# Substitutions in a minibinder against an Escallonia rubra enzyme

Target, ADP-ribosyl cyclase/cyclic ADP-ribose hydrolase: MAASSSSTPPRWVYDVFLSFRGEDTRKNFVDHLYEALVARNIHTFKDDENLERGSSISPELLKAIEGSRFAIVIFSQNYASSSWCLDELVKIIECKNLGGLTTVLPVFYHVDPSDVRKQTGSFAKALEYHDRSKVSSWRQALTEAANTSGWDVKTLANG

Starting minibinder, 65 residues: MLIEIAREPLEILERMIDALEELKEEDGLSDEDKEVIEQLLAQLQAAYDNVERQLEALEEAARRQ

Predicted starting complex, target first:
Amino acid sequence: MAASSSSTPPRWVYDVFLSFRGEDTRKNFVDHLYEALVARNIHTFKDDENLERGSSISPELLKAIEGSRFAIVIFSQNYASSSWCLDELVKIIECKNLGGLTTVLPVFYHVDPSDVRKQTGSFAKALEYHDRSKVSSWRQALTEAANTSGWDVKTLANG
Amino acid sequence: MLIEIAREPLEILERMIDALEELKEEDGLSDEDKEVIEQLLAQLQAAYDNVERQLEALEEAARRQ
């Protein structure tokens, strides 16, 4: 018999992890979303400091991602301009694929979903500015995130 | 066992849907941002339905052996 959950730390520290580019989204959308979730007792992580400043993903941020049940990824015009956001996204997708996160919920904040999925438009331009060593993994994470959840075309469409 | 694991996220998804339905009704959001909320609601509902379908399939298999 497994030990009682009351005798061990809970596996999930957060219900939702919010991944976003603050420059594009914070005041107009993300703060409103965050407040609405918290008002319903949904434990939500919003990492303003790391997304706004260039530094390596901290162990604390990695633990927050690993301890989150869902990740809401808010794609916006300048999301891929931040290698922080892209590194964070890769980690989110890795956690999902290893069975950590239940699912990733992409939100297309005033961007075309196909631009995220195919890395065209502002996403193509942003990736040209970054270090080439990670671009392949970033592209894969963007495509996988844009295709995640209940948008399985083969399951939902007969076409 | 898989059935019980699948039920845990359904409760969170229901509360998320409720939160966003309420947010959508609040004044002060632009029509464009309300469309983004509708997009997220659609994804949450699809995720909920997908988990619920998997749960029903597991329950059906258990009944049939």

The target site has a hydrophobic center, including V16, L37, I42, F70, I72, L105 and V107, bordered by H32, R40, R69, Y109 and H110. The binder covers it with two helices joined by a loop.

All structures and outcomes here are computed predictions, unverified by measurement. Each variant is built on the current lead and compared with it, and its substitutions carry forward only if it ranks higher.

## M16T and Q39Y

What do M16T in the first helix and Q39Y in the second do?

Prediction: The modelled interaction gets weaker. Binder M16 reaches target V16, I42 and I72, whereas the shorter threonine only grazes that hydrophobic patch. Tyrosine stays against target F108 but loses glutamine's hydrogen bond to its backbone. Either loss could matter.

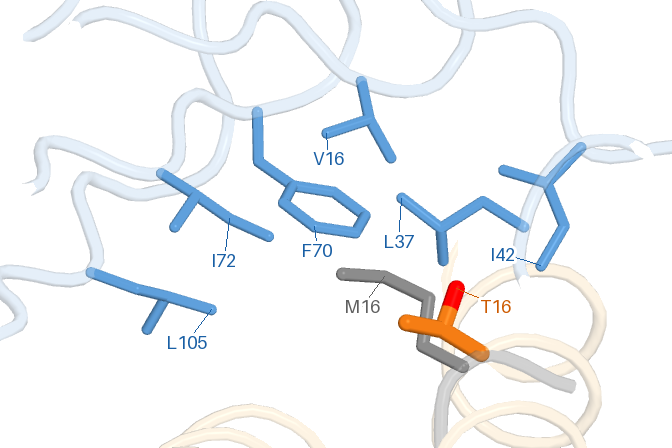
M16T, with the old side chain gray, the new one orange, and target residues including V16, I42 and I72 blue. Here and below, any dashes link polar atoms that lie close in one sampled model; the description keeps to bonds found in a majority of the models.

## I12L and D33Y

How does the binder fare with I12L and D33Y?

Prediction: It ranks lower. Leucine keeps isoleucine's contacts and adds target I42. Tyrosine still lies against target F29 and Y109, but aspartate's hydrogen bonds to target Y109 and H110 disappear, making position 33 the likelier cause.

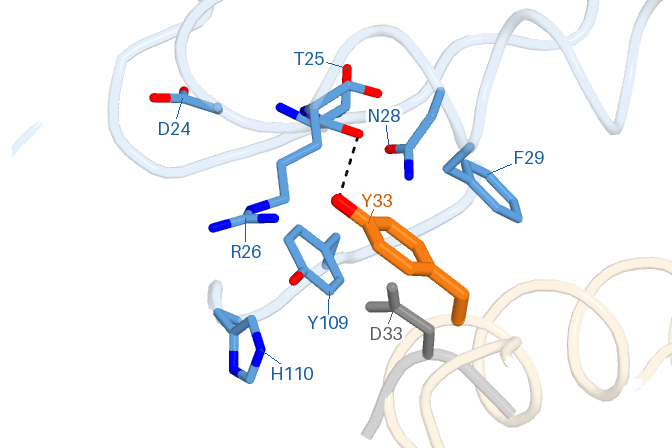
D33Y beside target F29, Y109 and H110.

## A19W, L23F and D33M

What follows from combining A19W, L23F and D33M?

Prediction: Computed affinity falls sharply. Tryptophan touches more of the target than alanine, yet binder D18 loses its salt bridge to target R40, suggesting that the bulk disturbs the first helix's fit. Phenylalanine gives up target L33, and methionine cannot make aspartate's hydrogen bonds.

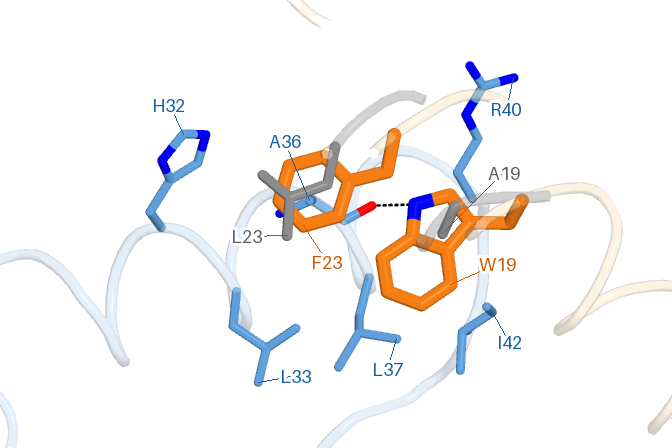
A19W and L23F against target H32, A36, L37 and R40.

## A19L, E32R and A46F

What happens with A19L, E32R and A46F?

Prediction: The modelled interaction gets much weaker. Arginine gains a hydrogen bond to target H110 as binder D33 loses its own, and phenylalanine reaches target G150. Leucine meets the same residues as alanine, but the salt bridge from binder D18 to target R40 breaks again, so position 19 may be cramped.

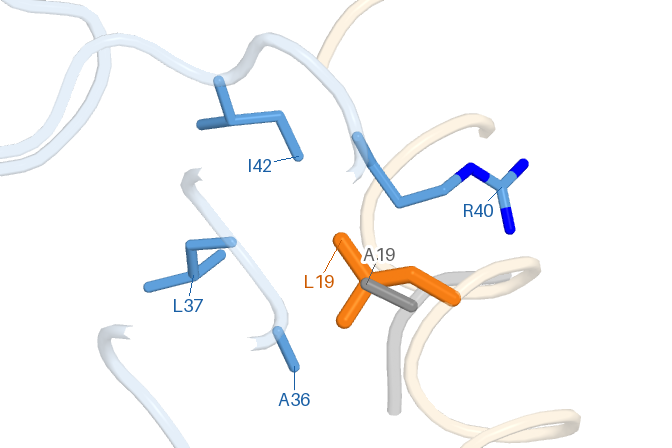
A19L facing target A36, L37 and R40.

## L29P, L44K and A47V

Where do L29P, L44K and A47V leave the design?

Prediction: Expected affinity decreases, although valine finds target G150 and W151. Lysine puts a charge against hydrophobic target L105, which may be costly. Proline keeps the contact with target H32 but could constrain the binder's loop.

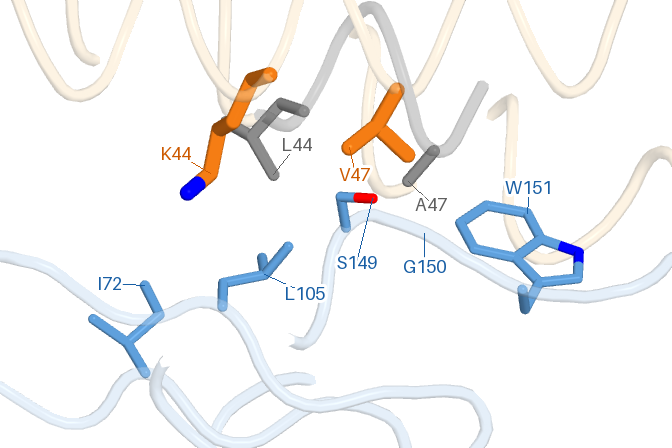
A47V and L44K near target L105, G150 and W151.

## R15E and L23Q

How do R15E and L23Q affect the first helix?

Prediction: The pair is predicted to diminish binding. Glutamate still touches target I42. Binder L23 rests on target H32, L33 and A36, but glutamine retains only A36, and nearby binder L29 also leaves target H32. A polar side chain probably suits this surface less well.

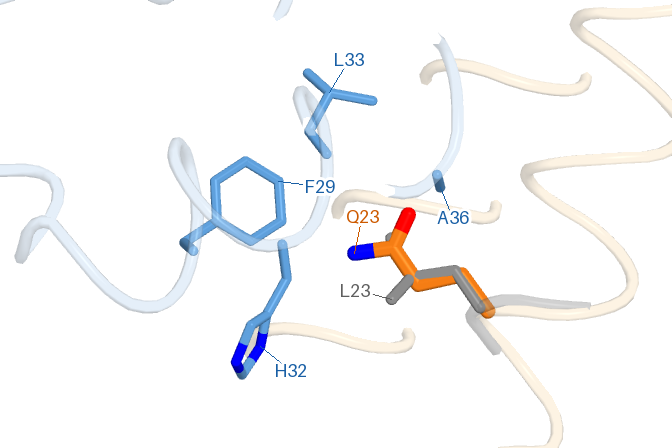
L23Q beside target H32, L33 and A36.

## E8M and E22A

What comes of replacing two glutamates through E8M and E22A?

Prediction: Computed affinity stays about the same. The salt bridges to target R69 and R40, respectively, give way to glancing contacts. Such charge pairs may contribute little because water competes for them.

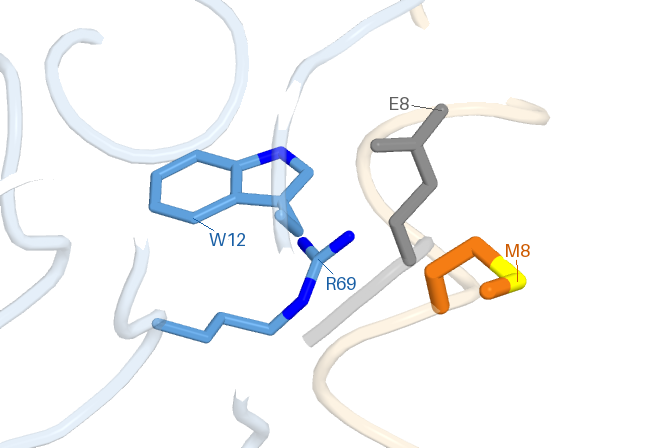
E8M near target W12 and R69.

## E22D and G28K

What is the effect of E22D with G28K?

Prediction: Expected affinity rises, and this variant becomes the current lead. Aspartate keeps the salt bridge to target R40 with a shorter, less flexible side chain. In the loop, lysine adds a contact with target H32 that glycine lacks. Either substitution could supply the gain.

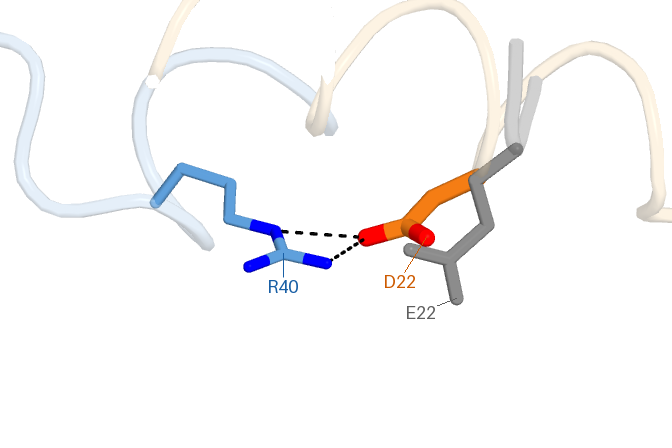
E22D next to target R40.

## D18S and L40V

How does the design respond to D18S and L40V?

Prediction: Its rank is essentially unchanged. Serine loses a salt bridge to target R40, which binder D22 still engages. Valine keeps target V107 but no longer reaches I72, so a smaller hydrophobic residue seems adequate at binder position 40.

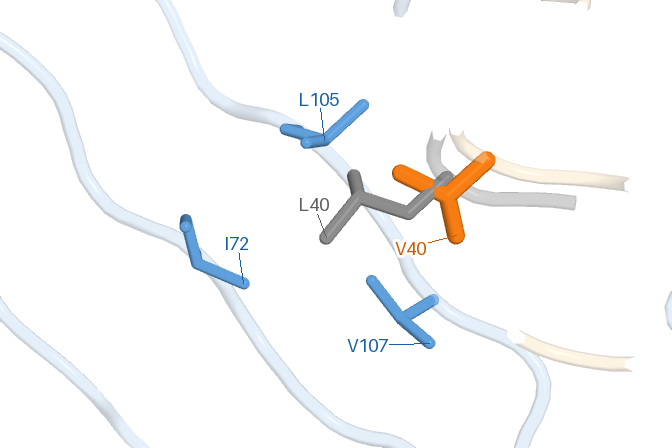
L40V among target I72, L105 and V107.

## L2F, V36A and L40Q

What do L2F, V36A and L40Q do together?

Prediction: Modelled affinity falls, despite phenylalanine's added contacts with target V153 and K154. Alanine loses target Y109, and binder Q43 loses a hydrogen bond to the target backbone. Glutamine at 40 gives up target I72, but so does the tolerated valine, so any cost there more likely reflects polarity.

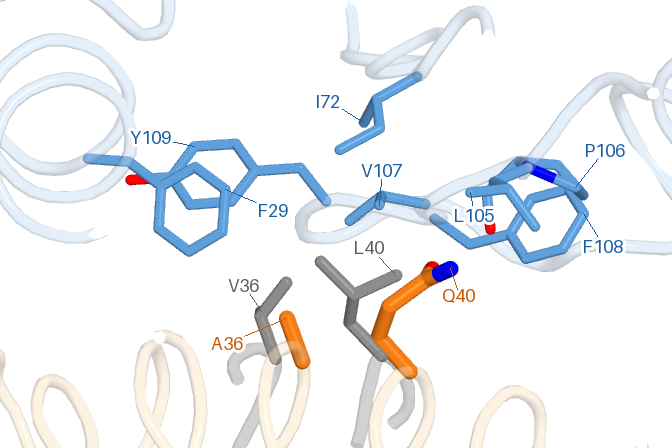
V36A and L40Q with target F29, I72, V107 and Y109.

## M16F, D22N and D33L

How does a variant with M16F, D22N and D33L compare?

Prediction: It ranks far lower. Leucine removes the hydrogen bonds to target Y109 and H110, and asparagine cannot form a salt bridge with target R40. Phenylalanine touches more of the hydrophobic center, but whether it fills or crowds that space cannot be separated from these losses.

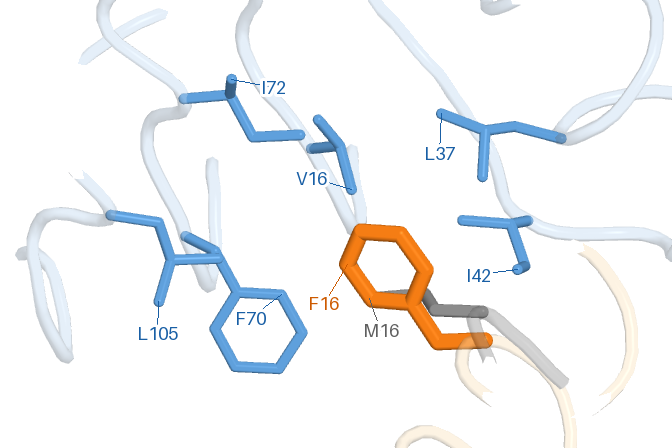
M16F among target V16, L37, I42, F70, I72 and L105.

## Q43L, L44T and V51K

What happens when the second helix takes Q43L, L44T and V51K?

Prediction: The modelled interaction gets stronger, and all three substitutions join the current lead. Leucine trades a hydrogen bond to the backbone of target P106 for nonpolar contact spanning target L105 and P106. That may compensate for threonine's slight hold on L105, which binder L40 now also reaches. Position 51 shifts from target W151 to T102.

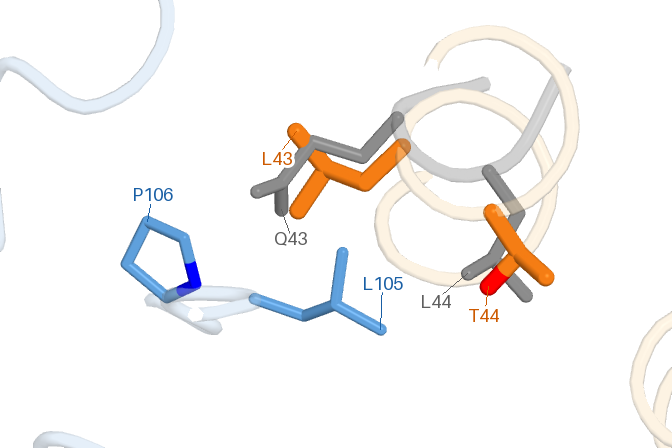
Q43L and L44T beside target L105 and P106.

## E32D and D33E

What does swapping neighboring acids through E32D and D33E do?

Prediction: Expected affinity holds steady. Position 32 remains at the fringe of target H110. Glutamate at 33 loses the hydrogen bond to H110 but keeps the one to target Y109, suggesting that an acid reaching this tyrosine is sufficient.

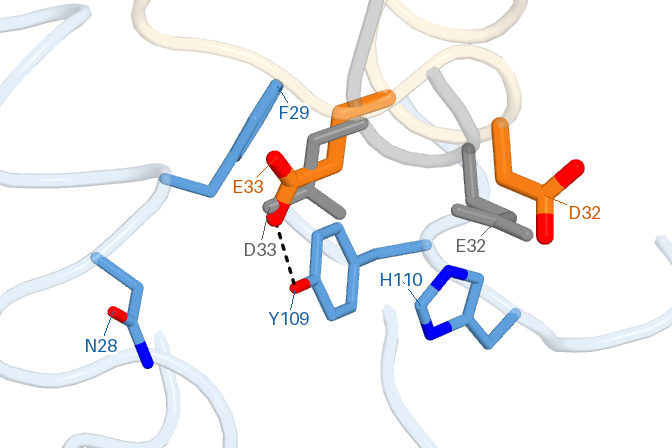
D33E and E32D near target F29, Y109 and H110.

## P9N and A46L

What results from P9N and A46L?

Prediction: The pair is predicted to boost binding and enters the current lead. Proline only skims target R69 and F70, whereas asparagine hydrogen-bonds to the arginine and rests against the ring. Binder I5 also gains target W12. Position 46 has no lasting target contact before or after, so the contacts point toward P9N, though its effect is not isolated.

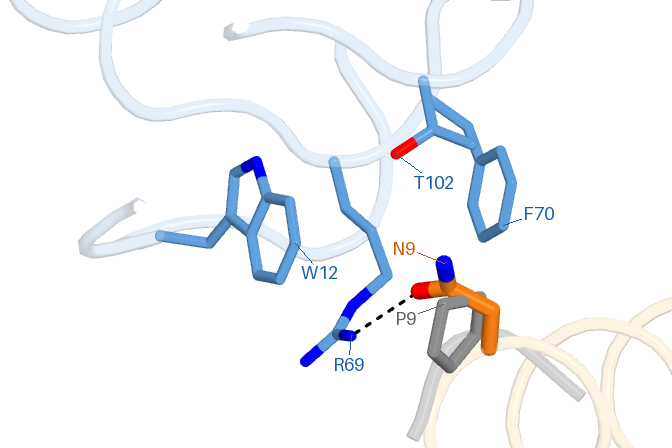
P9N with target W12, R69 and F70.

## L13A, M16A and L29A

How do L13A, M16A and L29A affect the interface?

Prediction: Computed affinity decreases. Alanine at 13 still touches target F70, but position 16 loses target V16 and F70, and position 29 lets go of target H32. As with threonine, a short side chain at 16 probably leaves the hydrophobic center underfilled.

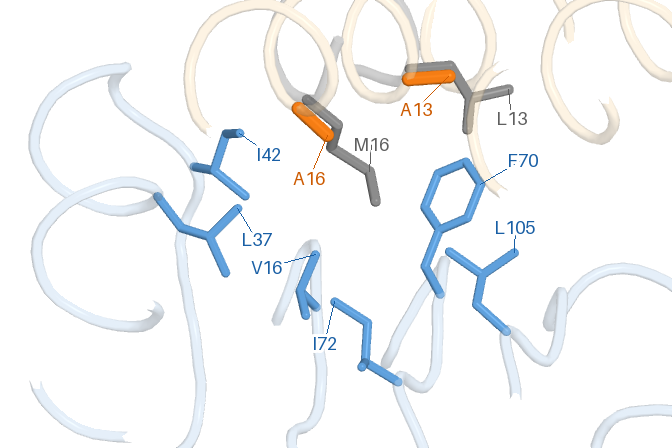
M16A and L13A facing target V16, I42 and F70.

## E32T and A47Y

What do E32T and A47Y bring?

Prediction: The variant ranks about level with the current lead. Threonine, like glutamate, hardly engages target H110. Tyrosine settles against target T103, apparently too peripheral a contact to count for much.

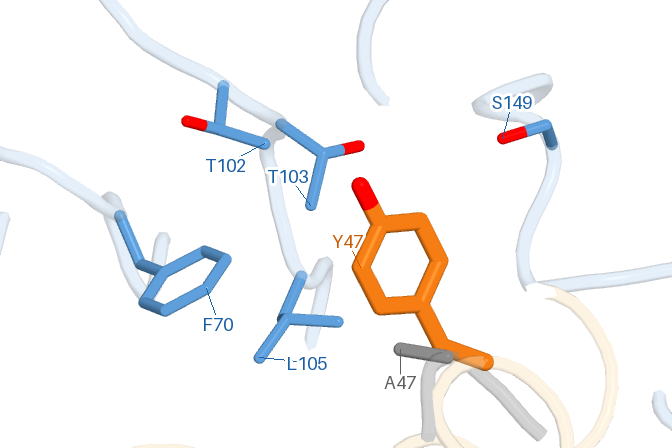
A47Y near target T103 and L105.

## I12V and L46F

How does the binder fare with I12V and L46F?

Prediction: Modelled affinity is little changed. Valine preserves isoleucine's contacts with target D15, R69 and F70. Phenylalanine gains target W151 while binder E8 loses its salt bridge to target R69; these effects may be small or may cancel.

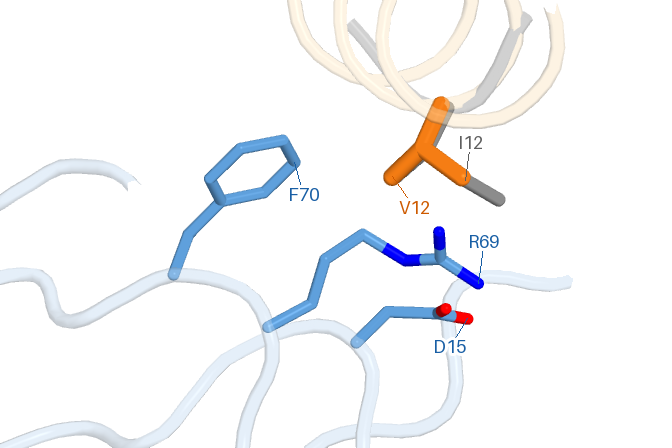
I12V against target D15, R69 and F70.

## E8Y and A47K

What follows from E8Y and A47K?

Prediction: The modelled interaction stays about as strong. Tyrosine leans on target R69 in place of the salt bridge, and lysine extends to target T103 and L105. Both binder positions seem to accept varied chemistry.

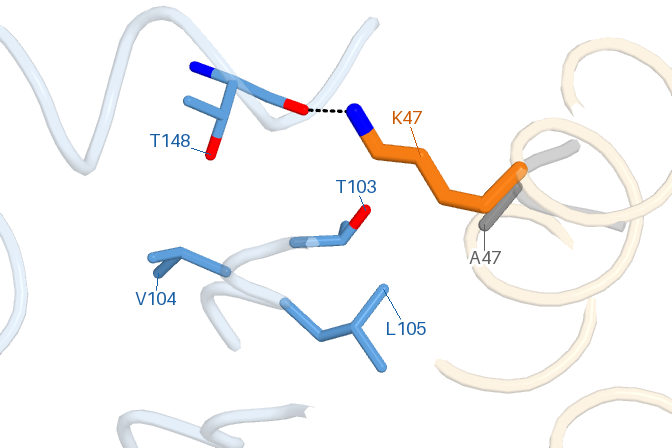
A47K beside target T103 and L105.

## A19D and K51S

What is the effect of A19D with K51S?

Prediction: Expected affinity falls. Aspartate gains a salt bridge to target R40 but loses target L37, and a charge in this snug, partly nonpolar spot may cost more than the bridge returns. Serine gives up only a faint contact with target T102.

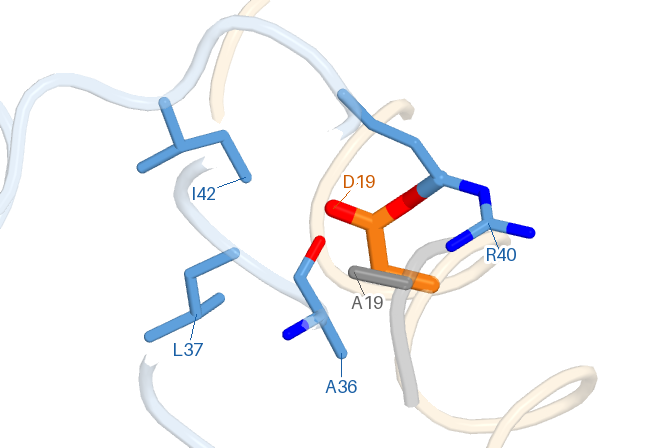
A19D facing target A36, L37 and R40.

## The resulting design and what the target favors

The best design overall: MLIEIARENLEILERMIDALEDLKEEDKLSDEDKEVIEQLLALTQLAYDNKERQLEALEEAARRQ

It carries P9N, E22D, G28K, Q43L, L44T, A46L and V51K. It ranks far higher than the starting binder, and its interface is modelled with confidence.

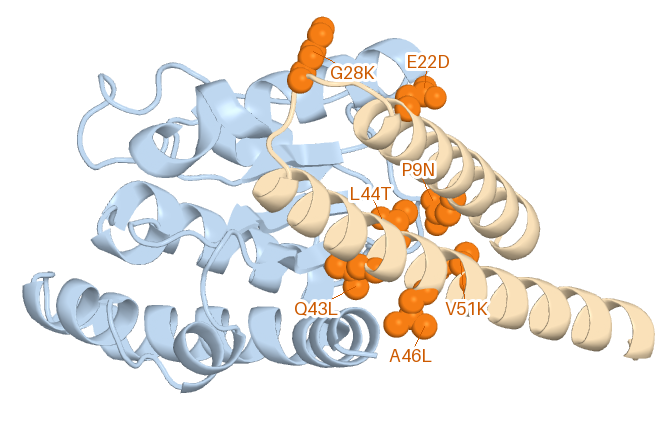
The final complex, with the target pale blue, the binder pale orange, and side chains that differ from the start as orange spheres.

The predictions favor a nonpolar binder face fitted to the target's hydrophobic center, though every variant combines substitutions, so the preferences of single positions are inferred. On the first helix, that means a long hydrophobic residue such as M16 over target V16, I42 and F70, a small A19 against target A36 and L37, and L23 beside target H32. On the second, binder V36 covers target F29 and Y109, while L40 and L43 cover the target strand from L105 to V107.

Around the rim, the predictions favor an acid at binder position 33 that hydrogen-bonds to target Y109. Binder N9 at target R69, D22 at target R40 and K28 at target H32 each accompany a predicted gain. Binder positions 8, 18, 32 and 47 appear more forgiving.

The substitutions to avoid are those seen in lower-ranking variants: bulk or charge at binder position 19, short side chains at 16, glutamine at 23 or 40, and hydrophobic or aromatic replacements for the acid at 33. Extra contacts or salt bridges alone do not reliably raise predicted affinity.